The target was an archaeal protein, the transcription regulator PadR N-terminal domain-containing protein.

Target sequence: MGEKKGIINMLIIKFLSDSPSTGYELMKKIEKVLGRRPSSGTIYPALKSLERSGLIESCREGKRIIYRLTTLGTEHLARFKEMKKEYLEWYEGMRKAFGEVFPTMKKDIDEMKLIFTYEVLSPLRDIIAELRDSGVDEREIRKVIEEARRRLKSLL

Starting minibinder: SLEEEFERTGRESYEAISDALFGKRFNGEGDPEEYMEEAKEYLDEYIEYVEEVIEELEEEGSDDPEEKRVYRKAKTQLKKLKKLRQ

This is the structural model for those sequences.
């Protein structure tokens, strides 16, 4: 199973919603967000997976392969955006109901706030759980999340 | 302890609700409208649990400090959670 997709898949979809791109262009765009360029061994399997799911497609343009969202991919993104305001307001109320009553949860909830408020990163939660299960230091996980948060906000 | 169990159940429910709301959306699985409905179903299940905790503690009428703390937390939480359902 390994590293499945999570943030890389979502960033691919987000960037392709802005414009069709090559895999190399996507690696560069993702690097600006995450501070580290994903390898070819990471991004091309993700692109293949998204293509098998029907969310993106590719076409050859000379020597290059250009990826773009399909109609299904565009519809999935559009539906998430249409629900975004209501979901975020509902989610904020849920955060308050649990974080204010259970103070030990508040820090974890606040650190995940960016992820849910940008509608992007449920797979990031899965990756974080996998890292925790592997014994990775919580401080290191938090540093990556904070850097990702900051970089994602800069794209607005 | 009762307080630890209450908080553990709350954490598990929060994670289930959050996973339902956001977890499947970005993997291309499922219908987005089902995500919100599923999350609301998990919330409803948790609300029922909190209501049962409140009812049991009211019937017992305990002076135990831990039970009083759990009762106050449950009452406060129920009020906030019912606002989410409107």

Every structure and binding effect described here was computed, not measured.

For the first trial, consider Q77F, which was predicted to worsen binding. Gln77, on binder helix 3, had hydrogen-bonded to the backbone of target Ala97 while resting against Val101 and Phe102. Phenylalanine cannot make that bond, a plausible cost, although the variant could not be placed reliably on the target. The starting design stayed.

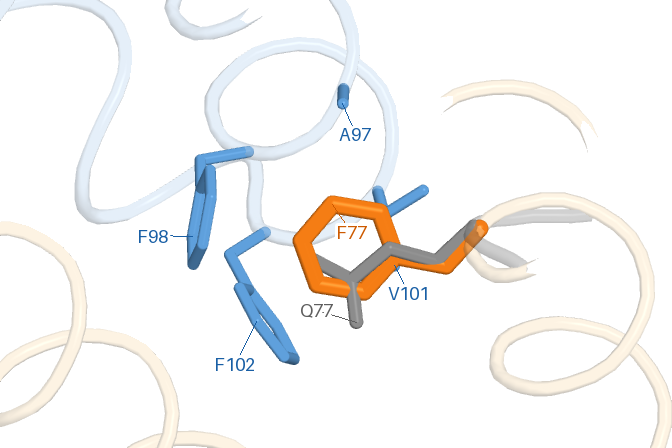
Q77F laid onto the earlier pose, with the old side chain gray, the new one orange, and target Ala97, Phe98, Val101 and Phe102 blue. In every panel, a dashed line is a polar contact in that particular model; the discussion ignores those that don't recur across predictions.

Think of L81W as a predicted downgrade to binding. Leu81, also on binder helix 3, had sat against target Ala97. No dependable pose emerged, so it is only an inference that the indole was too bulky. Leucine was kept.

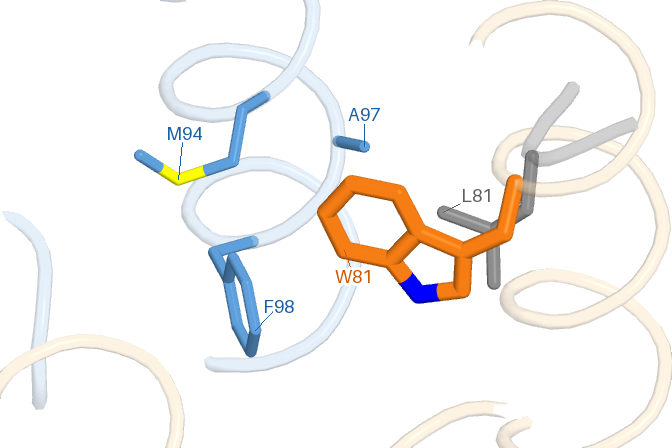
L81W beside target Met94, Ala97 and Phe98.

With F6W and R25H together, the variant was expected to bind far more strongly than the starting design. On binder helix 1, the larger Trp6 kept target Phe102 and reached Val101. His25 retained arginine's contacts with target Phe80 and Tyr87, added Arg79, and hydrogen-bonded to Tyr87 and the backbones of His76 and Phe80. A compact ring able to both pack and hydrogen-bond seemed to suit this site, but neither mutation was tested alone. Both were carried forward.

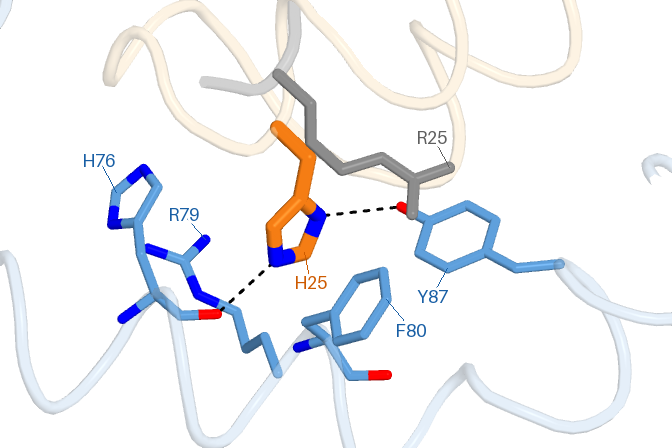
R25H among target His76, Arg79, Phe80 and Tyr87.

Consider G10M with L81I, which left predicted binding far weaker than in the best design so far. On binder helix 1, Met10 pressed against target Phe98, Val101, Phe102 and Met105, where glycine had made little contact. Binder Ile81, however, only grazed target Ala97, whereas leucine had engaged both Ala97 and Phe98. Crowding by methionine or a poor fit of the beta-branched isoleucine could have been responsible. Neither was kept.

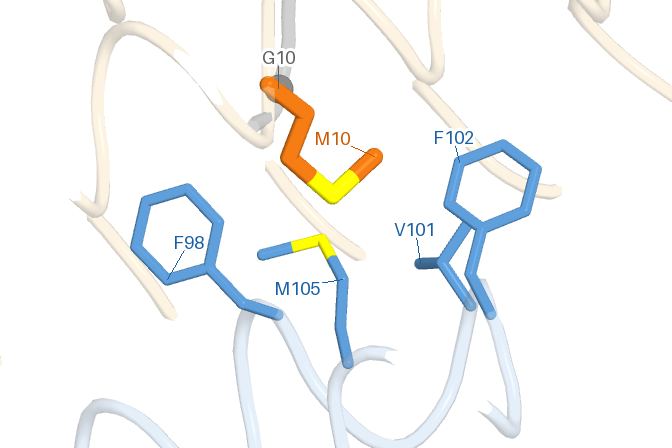
G10M beside target Phe98, Val101, Phe102 and Met105.

Think of I17M, L21I and Y46I as a large downgrade to modelled binding. Binder Ile17 and Leu21 on helix 1 and Tyr46 on helix 2 had together covered target Tyr87, Trp90, Met94 and Phe98. The variant docked differently, with Met17 on target Arg125, Ile46 on Met94 and Phe116, and Ile21 hardly reaching Tyr87. This suggested that the aromatic patch needed particular shapes as well as hydrophobicity. The set was dropped.

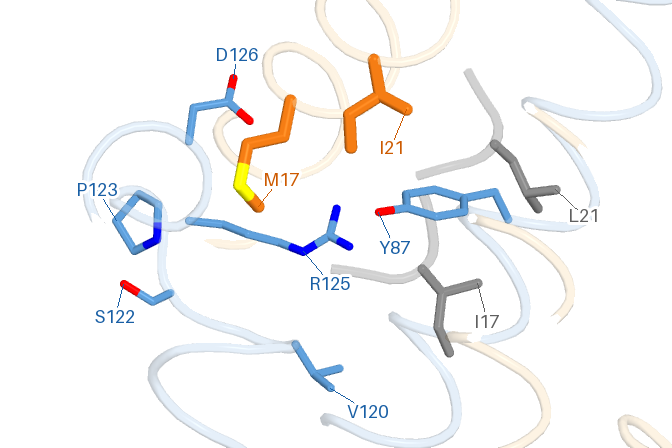
I17M and L21I, with the old binder laid onto the new pose and target residues including Tyr87 and Arg125.

The G10A variant was predicted to bind more strongly than the best design so far, and replaced it. The new methyl group settled against target Phe98 and Phe102, probably filling a small gap, and alanine also favors a helix more than glycine does. Elsewhere, binder Ser18, Asp19 and Leu21 gained hydrogen bonds to target Tyr91, Gly6 and Tyr87, respectively.

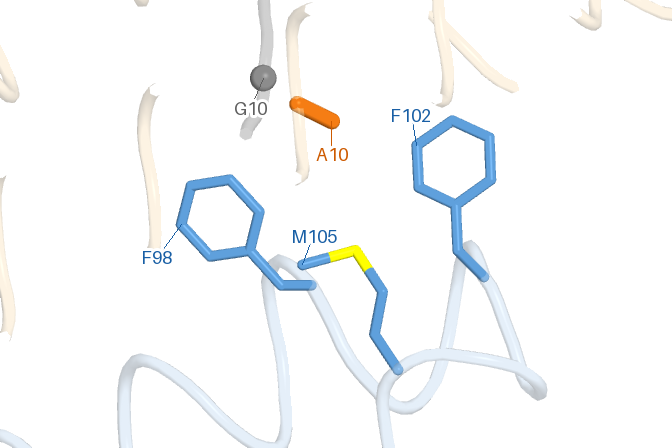
G10A next to target Phe98, Phe102 and Met105.

Consider E7Q, which sharply worsened computed binding. On binder helix 1, glutamine touched target Phe102 and hydrogen-bonded to Thr104 just as glutamate had, so the local contacts did not explain the result. The mutation removed a negative charge, and the distant hydrogen bonds from binder Ser18 and Asp19 disappeared, but any link was unclear. Glu7 stayed.

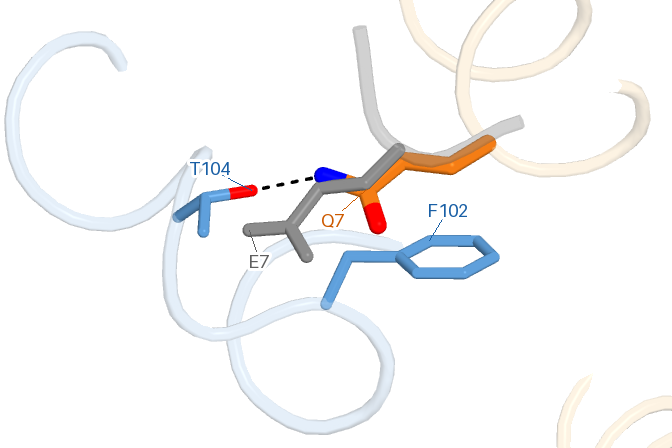
E7Q with target Phe102 and Thr104.

Think of M36F as a major predicted downgrade. On binder helix 2, the flexible Met36 had spanned target Met83, Glu86, Tyr87 and Trp90, while phenylalanine reached only the latter two. Binder Leu21 also lost its hold on target Tyr87. The rigid ring apparently fitted poorly in this version of the binder, and the variant was set aside.

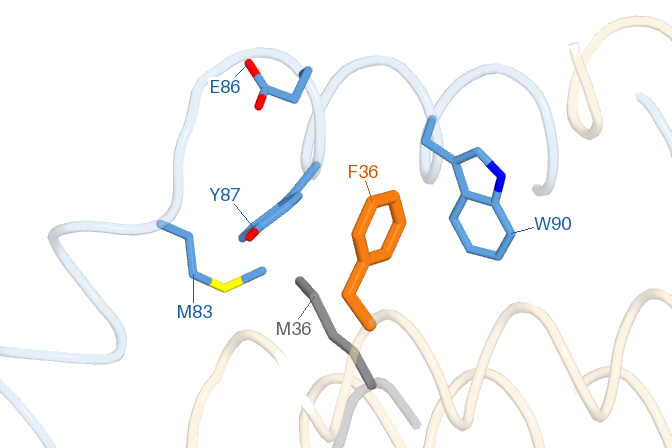
M36F beside target Met83, Glu86, Tyr87 and Trp90.

When F22P, N27S and M36F were combined, the variant was expected to bind more strongly than the best design so far. Late in binder helix 1, Pro22 kept target Gly6, Ile7, Met10 and Phe116 and exchanged Tyr91 for Phe80. In the binder loop, Ser27 preserved a backbone hydrogen bond to target Ser53. Binder Phe36 now reached all four of methionine's former partners. Since M36F alone had hurt, one or both companions presumably changed how the binder sat, perhaps through the smaller side chain at position 22. All three were carried forward.

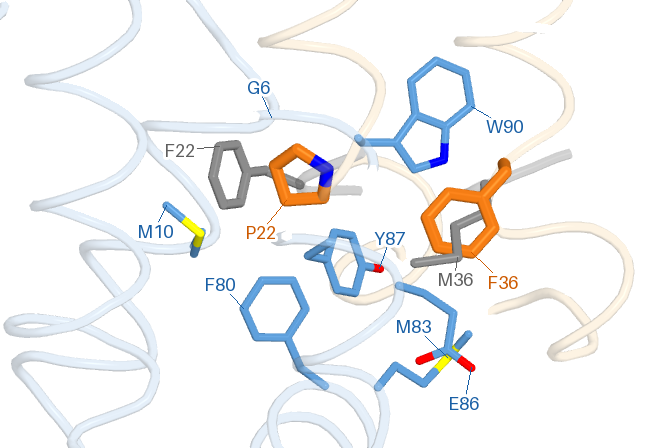
F22P and M36F with target Gly6, Met10, Phe80, Met83, Glu86, Tyr87 and Trp90.

Consider A10G, E15D and Q77N, which together greatly weakened predicted binding. Binder Gly10 gave up close packing with target Phe98 and Phe102. Asp15 on helix 1, like glutamate, only brushed the target's N-terminus, and binder Asn77 kept glutamine's contacts. Given the earlier G10A result, the missing methyl was the likeliest culprit, though the others may have contributed. None was retained.

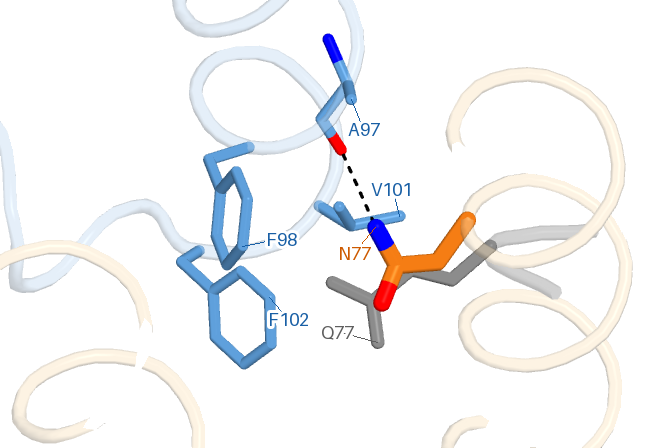
Q77N near target Ala97, Phe98, Val101 and Phe102.

Think of E15F, S27L and K80R as a steep downgrade to computed binding. Binder Phe15 put a nonpolar ring against the charged target Asp108, and Leu27 lost the loop's bond to target Ser53. On binder helix 3, Arg80 preserved lysine's salt bridge to target Glu100 and added a hydrogen bond to the Lys96 backbone. Binder Asp19 lost contacts with target Lys4, Lys5 and Gly6. The polar losses may have outweighed the gains, and the set was discarded.

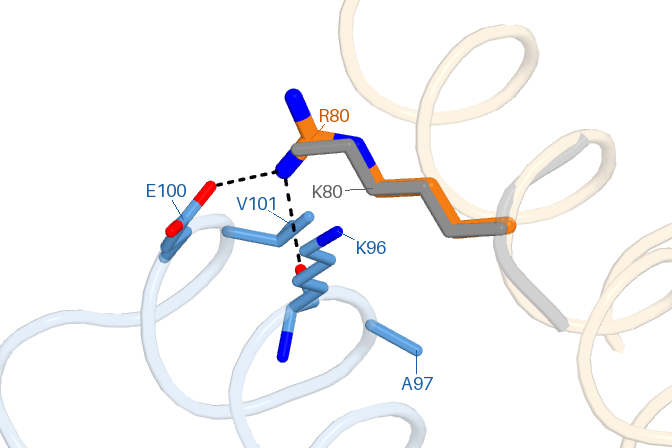
K80R, with the old binder laid onto the new pose, near target Lys96, Ala97, Glu100 and Val101.

The variant carrying E15D, A16G and H25I was modelled as binding far less strongly than the best design so far, and was dropped. Binder Ile25 kept only target Phe80 and lost both of histidine's hydrogen bonds. Binder Asp15 brought its negative charge near target Asp108. Position 16 had no consistent target contact either way, but glycine could have loosened helix 1. Any of the three might have hurt.

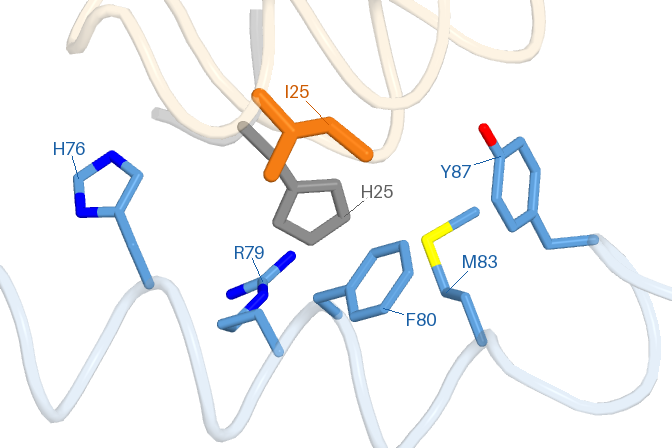
H25I among target His76, Arg79, Phe80, Met83 and Tyr87.

Consider Y14V, A16V and S27Y, which made predicted binding much worse. On binder helix 1, Tyr14 had spanned target Met94, Phe98, Met105 and Ile109, but the shorter valine reached only Phe98 and Met105. Val16 stayed off the interface, while binder Tyr27 traded the bond to target Ser53 for packing against Asn9, Met10 and Ile13. The binder shifted, and its new contacts apparently did not repay the losses. None of these mutations was kept.

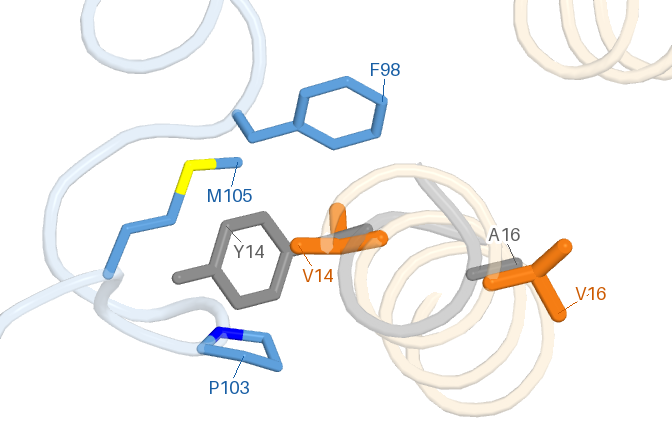
Y14V and A16V, with the old binder laid onto the new pose, and target Phe98, Pro103 and Met105.

Think of L21I alone as a downgrade to expected binding. Isoleucine still met target Tyr87 and Trp90, but lost Tyr91 and the hydrogen bond from its own backbone to Tyr87. Moving the branch closer to the main chain probably spoiled the fit among these rings, so Leu21 remained.

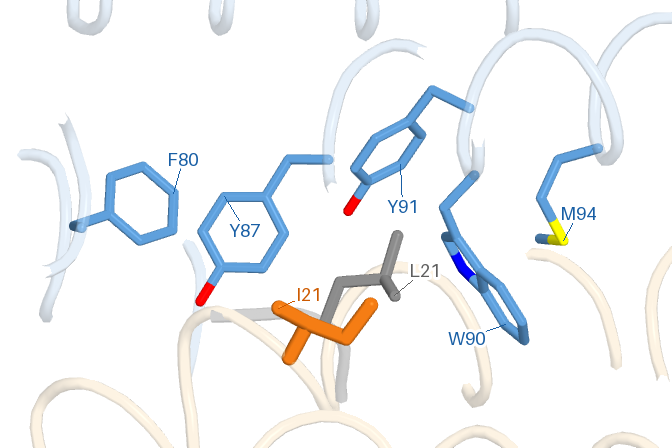
L21I with target Phe80, Tyr87, Trp90, Tyr91 and Met94.

With G23Y and Q77F, the variant was predicted to bind much more weakly than the best design so far. Gly23 on binder helix 1 had skimmed target Gly6, and tyrosine found no lasting partner. Binder Phe77 lay against target Ala97, Phe98, Val101 and Phe102 but lacked the hydrogen bond to Ala97. The pose moved and binder Asp19 lost bonds to the target backbone, suggesting that added bulk had displaced polar contacts. Both mutations were rejected.

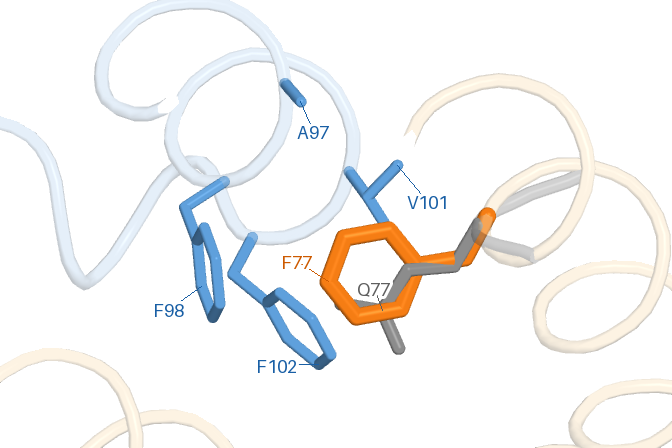
Q77F, with the old binder laid onto the new pose, beside target Ala97, Phe98, Val101 and Phe102.

Consider H25I, S27N and K80S, which substantially worsened modelled binding. Binder Ile25 touched target His76 and Phe80 and bonded to His76 through its backbone, but lost histidine's bonds to Phe80 and Tyr87. Binder Asn27 no longer bonded to target Ser53, although asparagine had done so in earlier designs. Binder Ser80 kept target Ala97 but lost Lys96 and the Glu100 salt bridge. These losses probably added up, and the set was not adopted.

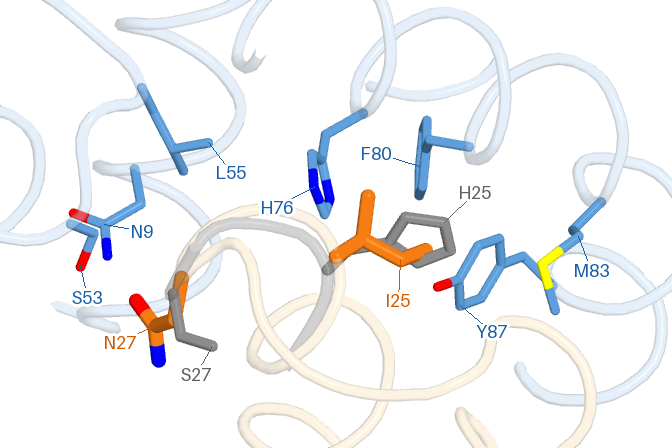
H25I and S27N with target residues including Asn9, Ser53, His76, Phe80 and Tyr87.

The best design overall carried F6W, G10A, F22P, R25H, N27S and M36F, and was predicted to bind far better than the start.

Final sequence: SLEEEWERTARESYEAISDALPGKHFSGEGDPEEYFEEAKEYLDEYIEYVEEVIEELEEEGSDDPEEKRVYRKAKTQLKKLKKLRQ

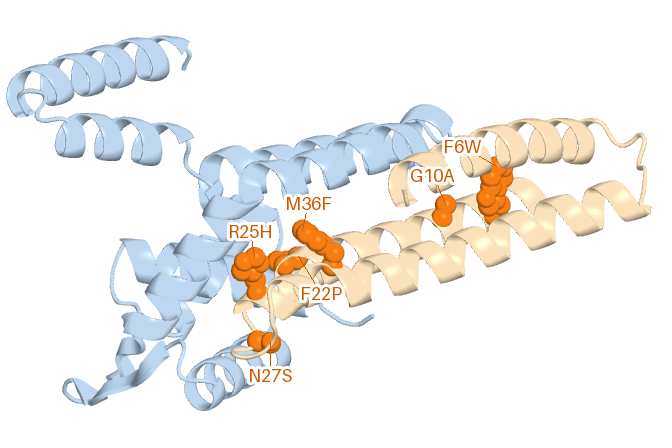
The final complex, with the target pale blue, the binder pale orange and the side chains that differ from the start as orange spheres.

The predictions favored closely fitted hydrophobic side chains along target Tyr87, Trp90, Met94, Phe98 and Phe102. On the binder, that meant a small Ala10, a long aromatic Tyr14, Ile17, and leucines at 21 and 81. Trp6 succeeded alongside His25, and Phe36 only alongside Pro22 and Ser27.

Around that core, they favored polar anchors: binder His25 bonding to target Phe80 and Tyr87, Glu7 to Thr104, Asp19 to the N-terminal backbone, Gln77 to Ala97, and the loop backbone to Ser53. Binder Arg11 and Lys80 supplied positive charges for target Asp108 and Glu100. The predictions argued against bulky aromatics at binder positions 77 and 81, isoleucine at 21, glutamine at 7, and combinations that traded hydrogen bonds at 25 or 27 for greasier side chains.